Mutating a nanobody against an archaeal Lrp/AsnC regulator

The target is an Lrp/AsnC family transcriptional regulator from a Candidatus Bathyarchaeota archaeon. Its site combines a largely acidic helix face with a nearby loop, and the binder is a 115-residue nanobody.

Target sequence: MFFCCCLWWVLLVFRLDDKDRRILNLLQENSRTSYTHIANELGISEATVRYRVKNLIDNGIINKFTVLLNPKKIGYSTTGILMVKIAPDHFEKTSEQISDLTEAYHVFQNTGEYNIVAVVHAHDLEHLSDLRKRVEMMPGVREVSLSAATRLIKIKTSFDL

Starting nanobody: QVQLVESGGALVQPGGSLRLSCAASGFTVRNYRSRWYRQAPGKEREWVAGMYPNSDDTSYEDSVKGRFTISRDDARNTVYLQMNSLKPEDTAVYYCNVSWYNNYWGQGTQVTVSS

A model of the two together, with the target as the first chain:
């Protein structure tokens, strides 16, 4: 059993129980929900809620408490899909350069012909065009496909637990 | 309070070795992408090495591949860069970076390779 490594075994043993799932659902609905309110909903102590939330953070289940913004209303009116074909001998360096772009919000290594795909946000189409040109000039970039979203149909940031 | 504190930078002769440390506080470093960058005087900061979260997968810039090794000690919440066969071209301020969801940087530690 390859799970005999102490660190690896600990990571695989951590599992969400029913109370963890209910805490996460309440926090996903409103992360400003007080621990007292959560404790009352679950029939447990506030100290226990605090302990469980700390464990969820420490184990990387909760990555961050933050706010969700509407990109359009803060001046990022254009969302695009960036697809890049990078030569293998430049892949690691150039993928890091793409991930450092302020316009890049999600950057994925993909199988297939386009080995990098990113969700990008820009101020307008001119900004998107400038971004395309900057990526085309990066080491080992063989092809760039950049398309602008004409409408955002669905945005969901929560997980059904 | 999120903090990254690098240490271990020194003056070393060509061909020498050095181990940099990046102690993290305020978050669990293994849950995030860990990276080392460096910036030589008058040059742009460049990526050197990276390690993926919850994994032993590593990646390196071509000029350091085979000479540098990134690693992580989860018990100490610390990321390391083992640098072997050092060259004068490796002279730079080395920065620890943690990404995914945020972009945290340390203050840097100076590495100087000269005879």
């Amino acid at each position: 059993m390859f799970f005999c490594c102490c660190l690896w075994w600990v990571l695989l043993v951590f599992r969400l129980d029913d109370k963890d799932r209910r805490i996460l659902n309440l926090l996903q609905e409103n992360s400003r929900t007080s621990y007292t309110h959560i404790a009352n909903e679950l029939g447990i102590s506030e100290a226990t809620v605090r302990y469980r939330v700390k464990n969820l953070i420490d184990n990387g289940i909760i990555n961050k408490f933050t706010v969700l913004l509407n990109p359009k209303k803060i001046g990022y009116s254009t969302t695009g899909i960036l697809m890049v074909k990078i030569a293998p001998d430049h892949f690691e360096k150039t993928s890091e350069q793409i991930s450092d772009l302020t316009e890049a919000y999600h950057v994925f290594q993909n199988t297939g012909e386009y080995n990098i795909v990113a969700v990008v946000h820009a101020h307008d189409l001119e900004h998107l065009s400038d971004l395309r040109k900057r990526v085309e000039m990066m080491p080992g970039v063989r092809e760039v496909s950049l398309s602008a979203a004409t409408r955002l149909i669905k945005i969901k940031t929560s997980f059904d637990l | 309070q999120v903090q990254l504190v690098e240490s271990g930078g020194a003056l070393v002769q060509p061909g020498g070795s050095l181990r940099l440390s990046c102690a993290a506080s305020g978050f669990t470093v293994r849950n995030y992408r860990s990276r080392w960058y460096r910036q030589a005087p008058g040059k742009e900061r460049e990526w050197v090495a990276g390690m993926y979260p919850n994994s032993d997968d590593t990646s390196y810039e071509d000029s350091v591949k085979g000479r540098f090794t990134i690693s992580r000690d989860d018990a100490r919440n610390t990321v390391y860069l083992q640098m072997n066969s050092l060259k004068p071209e490796d002279t730079a301020v080395y920065y620890c970076n943690v990404s995914w969801y945020n972009n945290y940087w340390g203050q840097g530690t100076q590495v100087t390779v000269s005879s």

All structures and binding changes here are computed predictions, unconfirmed by measurement. Numbering runs sequentially along each chain, with no antibody scheme, and every mutation is in the binder.

At the start, binder R33, R35, Y37, W47, S59 and Y60 meet the target helix carrying E92, K93, E96, S99 and D100. Binder T28 and N31 reach the backbone of target D58, while binder Y32, Y101 and N102 hold the target loop at N63 and K64. Each mutant is built on and compared with the current lead, initially this design.

The first mutant is N31T+S59Y. In CDR1, N31 hydrogen bonds to the backbone of target D58 and rests against G60; in CDR2, S59 lies against target E92. The pair is predicted to compromise affinity severely. Y59 adds a hydrogen bond to target E96, but T31 loses the backbone bond and binder R35 lets go of target S99. Those losses may outweigh the gains.

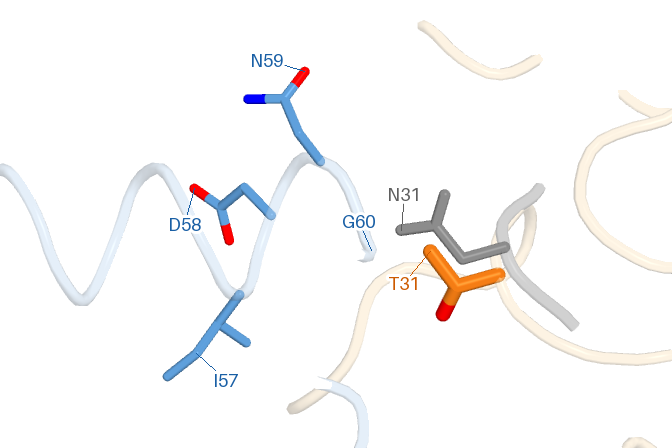
N31T beside target I57, D58, N59 and G60, with the old side chain gray, the new one orange and target residues blue. Only one of the repeated predictions is pictured each time, with dashes for its possible hydrogen bonds; the text counts only contacts that most of the models share.

R35D+S59H changes the same serine along with CDR1's R35, which forms salt bridges with target E96 and D100. Incorporating them is expected to reduce affinity sharply. No reliable binding pose emerges, plausibly because aspartate puts a negative charge against two carboxylates.

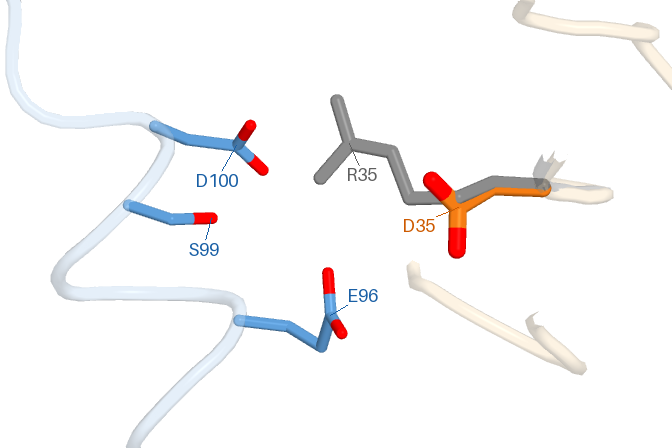
R35D, overlaid on the earlier pose, with target E96, S99 and D100.

Y32R+S59H replaces CDR1's Y32, bonded to the backbone of target N63, and the serine beside target E92. This variant is predicted to gain affinity and becomes the current lead. R32 keeps the backbone bond, while H59 touches target E92 and hydrogen bonds to E96. Binder framework residues E61 and K65 also form salt bridges with target K93 and E92, respectively. A fuller polar fit along the helix may explain the gain, though neither mutation is tested alone.

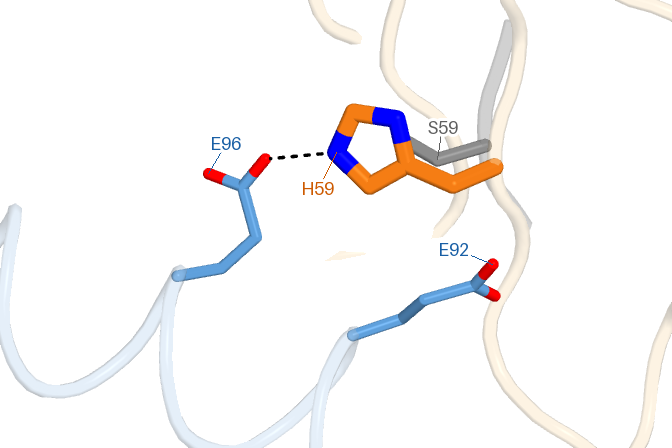
S59H with target E92 and E96.

R33P+R35Y replaces two CDR1 arginines that both bond to target E96 and S99, with R35 also reaching target D100. In the model, this appears to impair binding badly. The nanobody finds no dependable pose, probably because the acidic patch loses its main partners; proline may also distort the backbone.

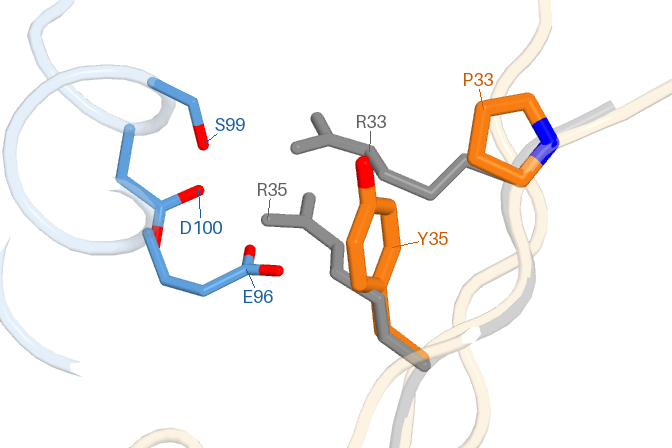
R33P+R35Y, overlaid on the earlier pose, with target E96, S99 and D100.

W100T+N102D alters CDR3, where W100 grazes target N63 and N102 leans on target K64. The pair boosts predicted affinity and joins Y32R+S59H in the current lead. D102 forms a salt bridge with that lysine, T100 makes no lasting contact, and binder N31 and Y101 gain hydrogen bonds to target N63. The charge pairing is a likely contributor, although removing the bulky tryptophan could also help.

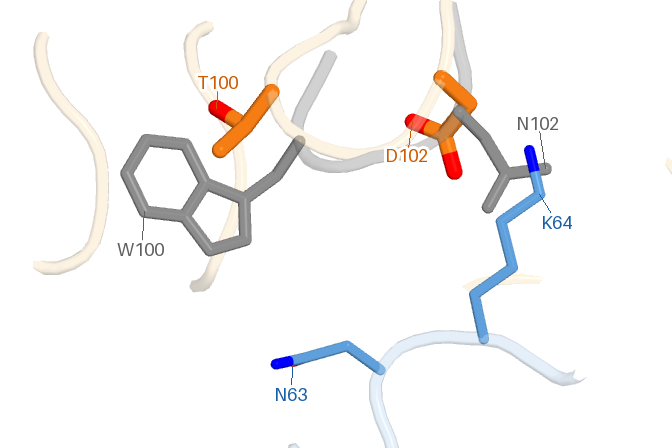
W100T+N102D with target N63 and K64.

R32K+Y101R changes two residues on the target loop. R32 bonds to the backbone of target N63, while CDR3's Y101 lies against and hydrogen bonds to that asparagine, its own backbone bonding to target K64. Incorporating both is predicted to reduce affinity greatly. With no credible pose, I can only infer that flexible cations substitute poorly for the guanidinium group, the phenol ring or both.

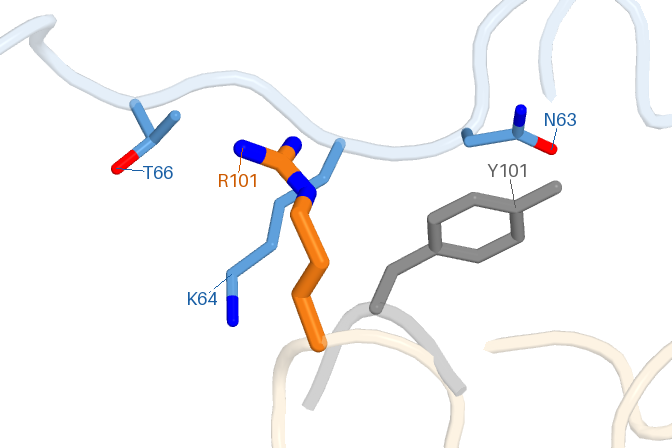
Y101R, overlaid on the earlier pose, with target N63, K64 and T66.

H59S+D102N restores two starting residues, where H59 bonds to target E96 and D102 pairs with target K64. This variant is expected to lose affinity. S59 only touches target E92, and N102 meets the lysine without a salt bridge. Some hydrogen bonds return elsewhere, but the result suggests that at least one of the two removed interactions matters.

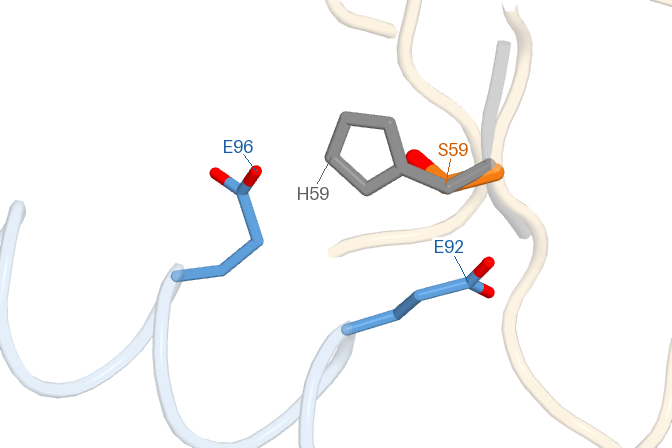
H59S with target E92 and E96.

In N31G+G50K, the old N31 hydrogen bonds to target N63, and CDR2's G50 just brushes target E96. The combination appears to impair modelled binding heavily, leaving no trustworthy pose. Glycine cannot supply the side-chain bond, and lysine, despite its suitable charge, may not fit where there was no side chain.

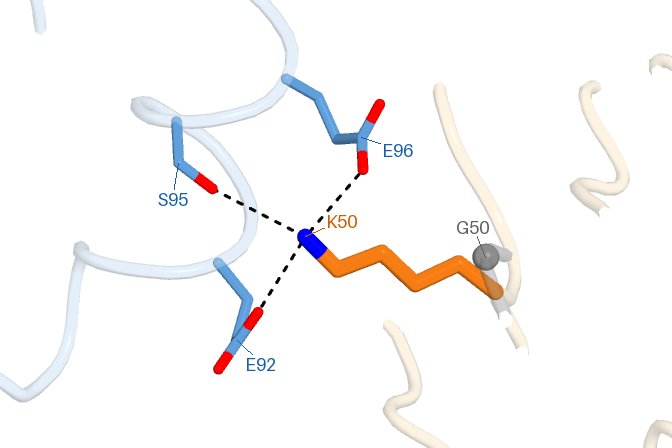
G50K with target E92, S95 and E96.

N31S+D102W replaces a hydrogen-bond partner of target N63 and the salt-bridge partner of target K64. These mutations strongly compromise predicted affinity, and the binding pose is uncertain. Serine may be too short to reach, while tryptophan offers the lysine bulk in place of negative charge.

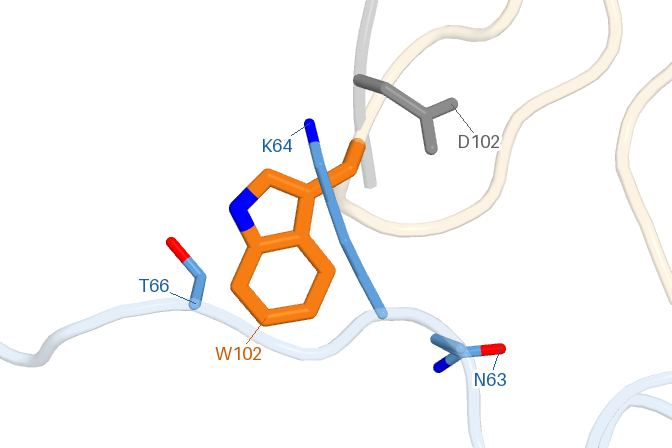
D102W with target N63, K64 and T66.

N31H+Y52E changes the asparagine bonded to target N63 and CDR2's Y52, which skims target F91 and Q109. Incorporating them is expected to reduce affinity steeply. H31 bonds instead to the backbone of target D58 and N59, and E52 has no stable contact. Binder R33, R35 and H59 each lose a bond to the helix, perhaps because another carboxylate near this acidic surface unsettles the fit.

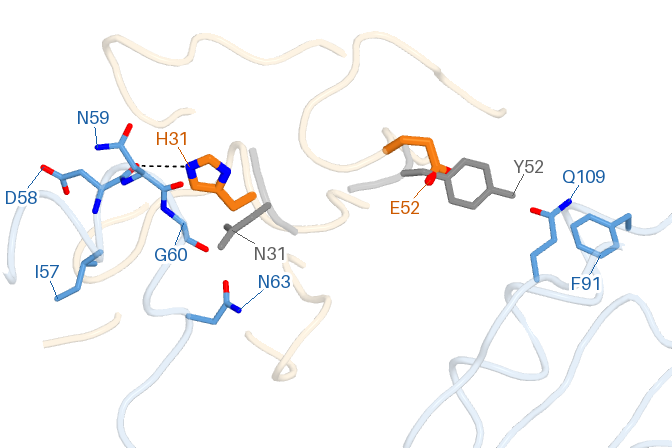
N31H+Y52E with target D58, N59, G60, N63, F91 and Q109.

R32Q+Y104S replaces the arginine on the backbone of target N63 and a CDR3 tyrosine in light contact with target K64. The variant is predicted to lose much of its affinity. Q32 scarcely reaches the asparagine, binder N31 loses its bond there too, and S104 makes no lasting contact. A looser hold on the loop is the likely cause.

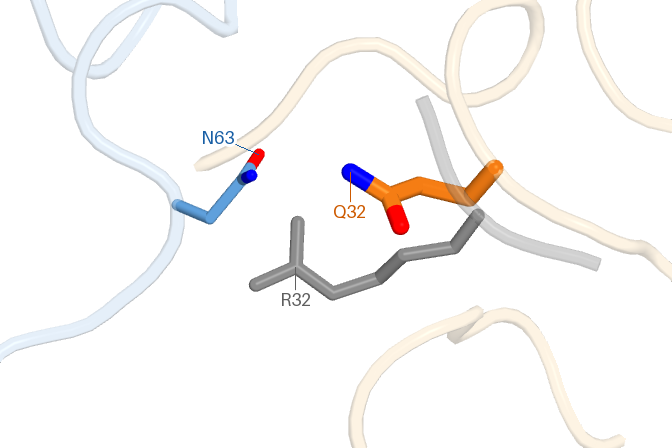
R32Q with target N63.

N31D+H59L swaps the residues that hydrogen bond to target N63 and E96, respectively. In the prediction, this appears to impair binding severely, with no convincing pose. Leucine's side chain cannot hydrogen bond to the glutamate, and aspartate lacks asparagine's donor group; either could be responsible.

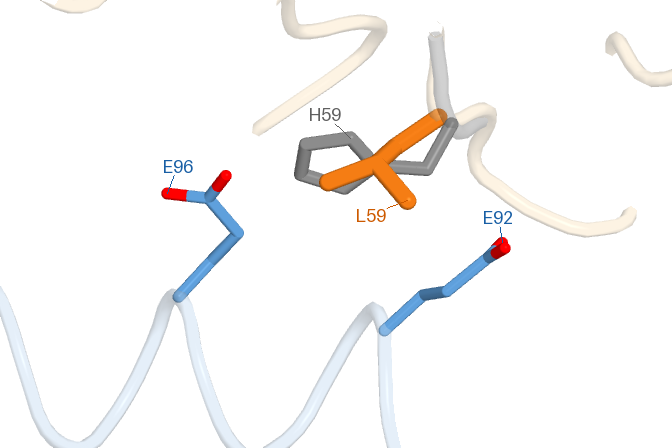
H59L, overlaid on the earlier pose, with target E92 and E96.

R32Y+R33G changes neighbors: R32 holds the backbone of target N63, and R33 engages target E96 and S99. The pair greatly compromises computed affinity and yields no reliable pose. Since the starting design accommodates Y32, I suspect the loss of R33, though the surrounding sequence has changed.

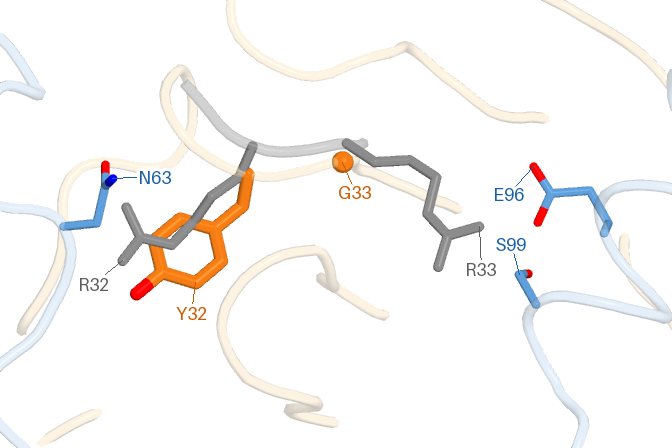
R32Y+R33G with target N63, E96 and S99.

Y52V+Y101W replaces one tyrosine that grazes target F91 and Q109 and another that grips target N63 and K64. Incorporating both is predicted to cut affinity sharply. The pose is unresolved. Tryptophan may fit the loop poorly, or Y52 may matter more than its sparse contacts suggest.

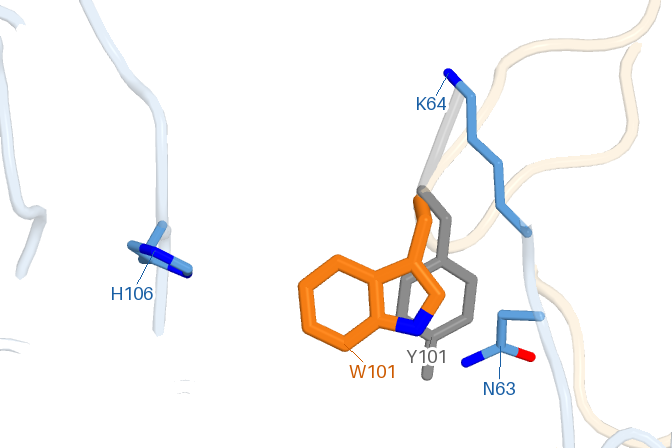
Y101W with target N63, K64 and H106.

Y52W+Y104W enlarges two tyrosines with only glancing contacts, the first with target F91 and Q109, the second with target K64. This variant is expected to lose affinity. The pose shifts, W52 brushes target E92, S95 and E96, and W104 has no stable contact. Binder K65 loses its salt bridge with target E92, so the extra bulk may displace the nanobody without adding useful packing.

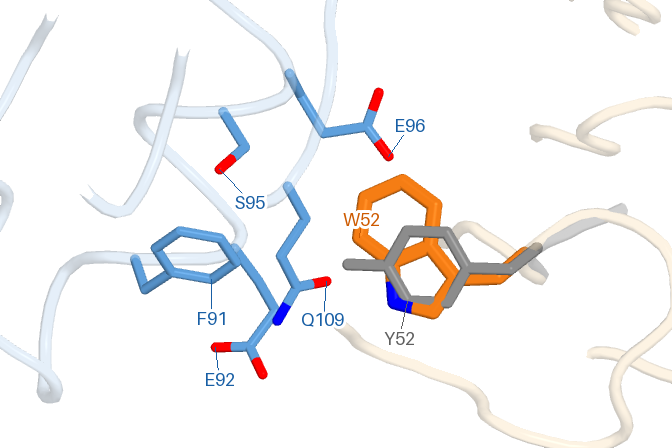
Y52W with target F91, E92, S95, E96 and Q109.

G50F+Y101R changes the glycine close to target E96 and the tyrosine on target N63 and K64. It appears to impair predicted binding drastically, and no dependable pose is found. Crowding at the helix is plausible, as is repulsion between R101 and target K64.

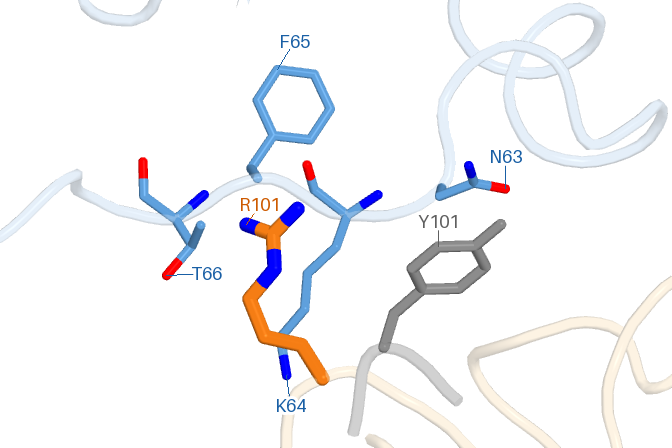
Y101R, overlaid on the earlier pose, with target N63, K64, F65 and T66.

Y101F+Y104N takes the hydroxyl off the tyrosine bonded to target N63 and replaces the one skimming target K64. The pair badly compromises predicted affinity, leaving no credible pose. Phenylalanine keeps the ring, so the hydroxyl may matter, but losing Y104 could also disturb CDR3.

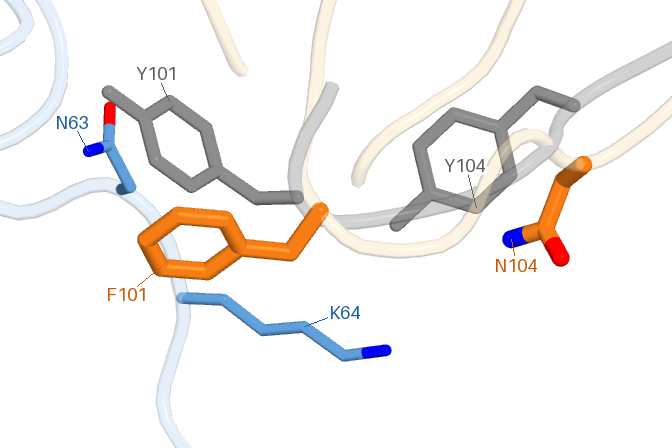
Y101F+Y104N with target N63 and K64.

The best design overall is Y32R+S59H+W100T+N102D, which has a confidently modelled interface and is predicted to bind better than the start.

Final nanobody: QVQLVESGGALVQPGGSLRLSCAASGFTVRNRRSRWYRQAPGKEREWVAGMYPNSDDTHYEDSVKGRFTISRDDARNTVYLQMNSLKPEDTAVYYCNVSTYDNYWGQGTQVTVSS

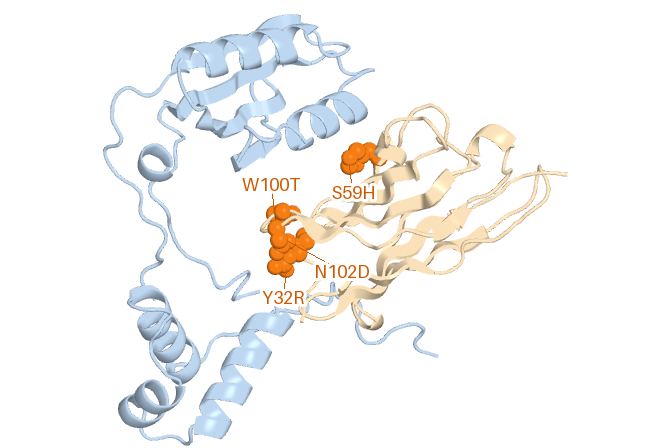
The final complex, with the target pale blue, the binder pale orange and the side chains from Y32R+S59H+W100T+N102D as orange spheres.

On the helix, the predictions favor positive charges and hydrogen-bond donors: binder R33 and R35 against the acidic patch of target E96 and D100, with binder H59 and Y37 adding hydrogen bonds. The framework supplies packing through W47 and salt bridges through E61 and K65. On the loop, they favor binder N31, R32 and Y101 as hydrogen-bond partners for target N63, and a small acid at binder position 102 opposite target K64.

They argue against removing the CDR1 arginines, adding acids near the helix's carboxylates, putting large side chains at binder G50, or replacing N31 or Y101. Every mutant at binder Y52 or Y104 also fares worse, so a light contact is no assurance that a position is free to change. Because all mutations come in pairs, each single-position preference remains an inference.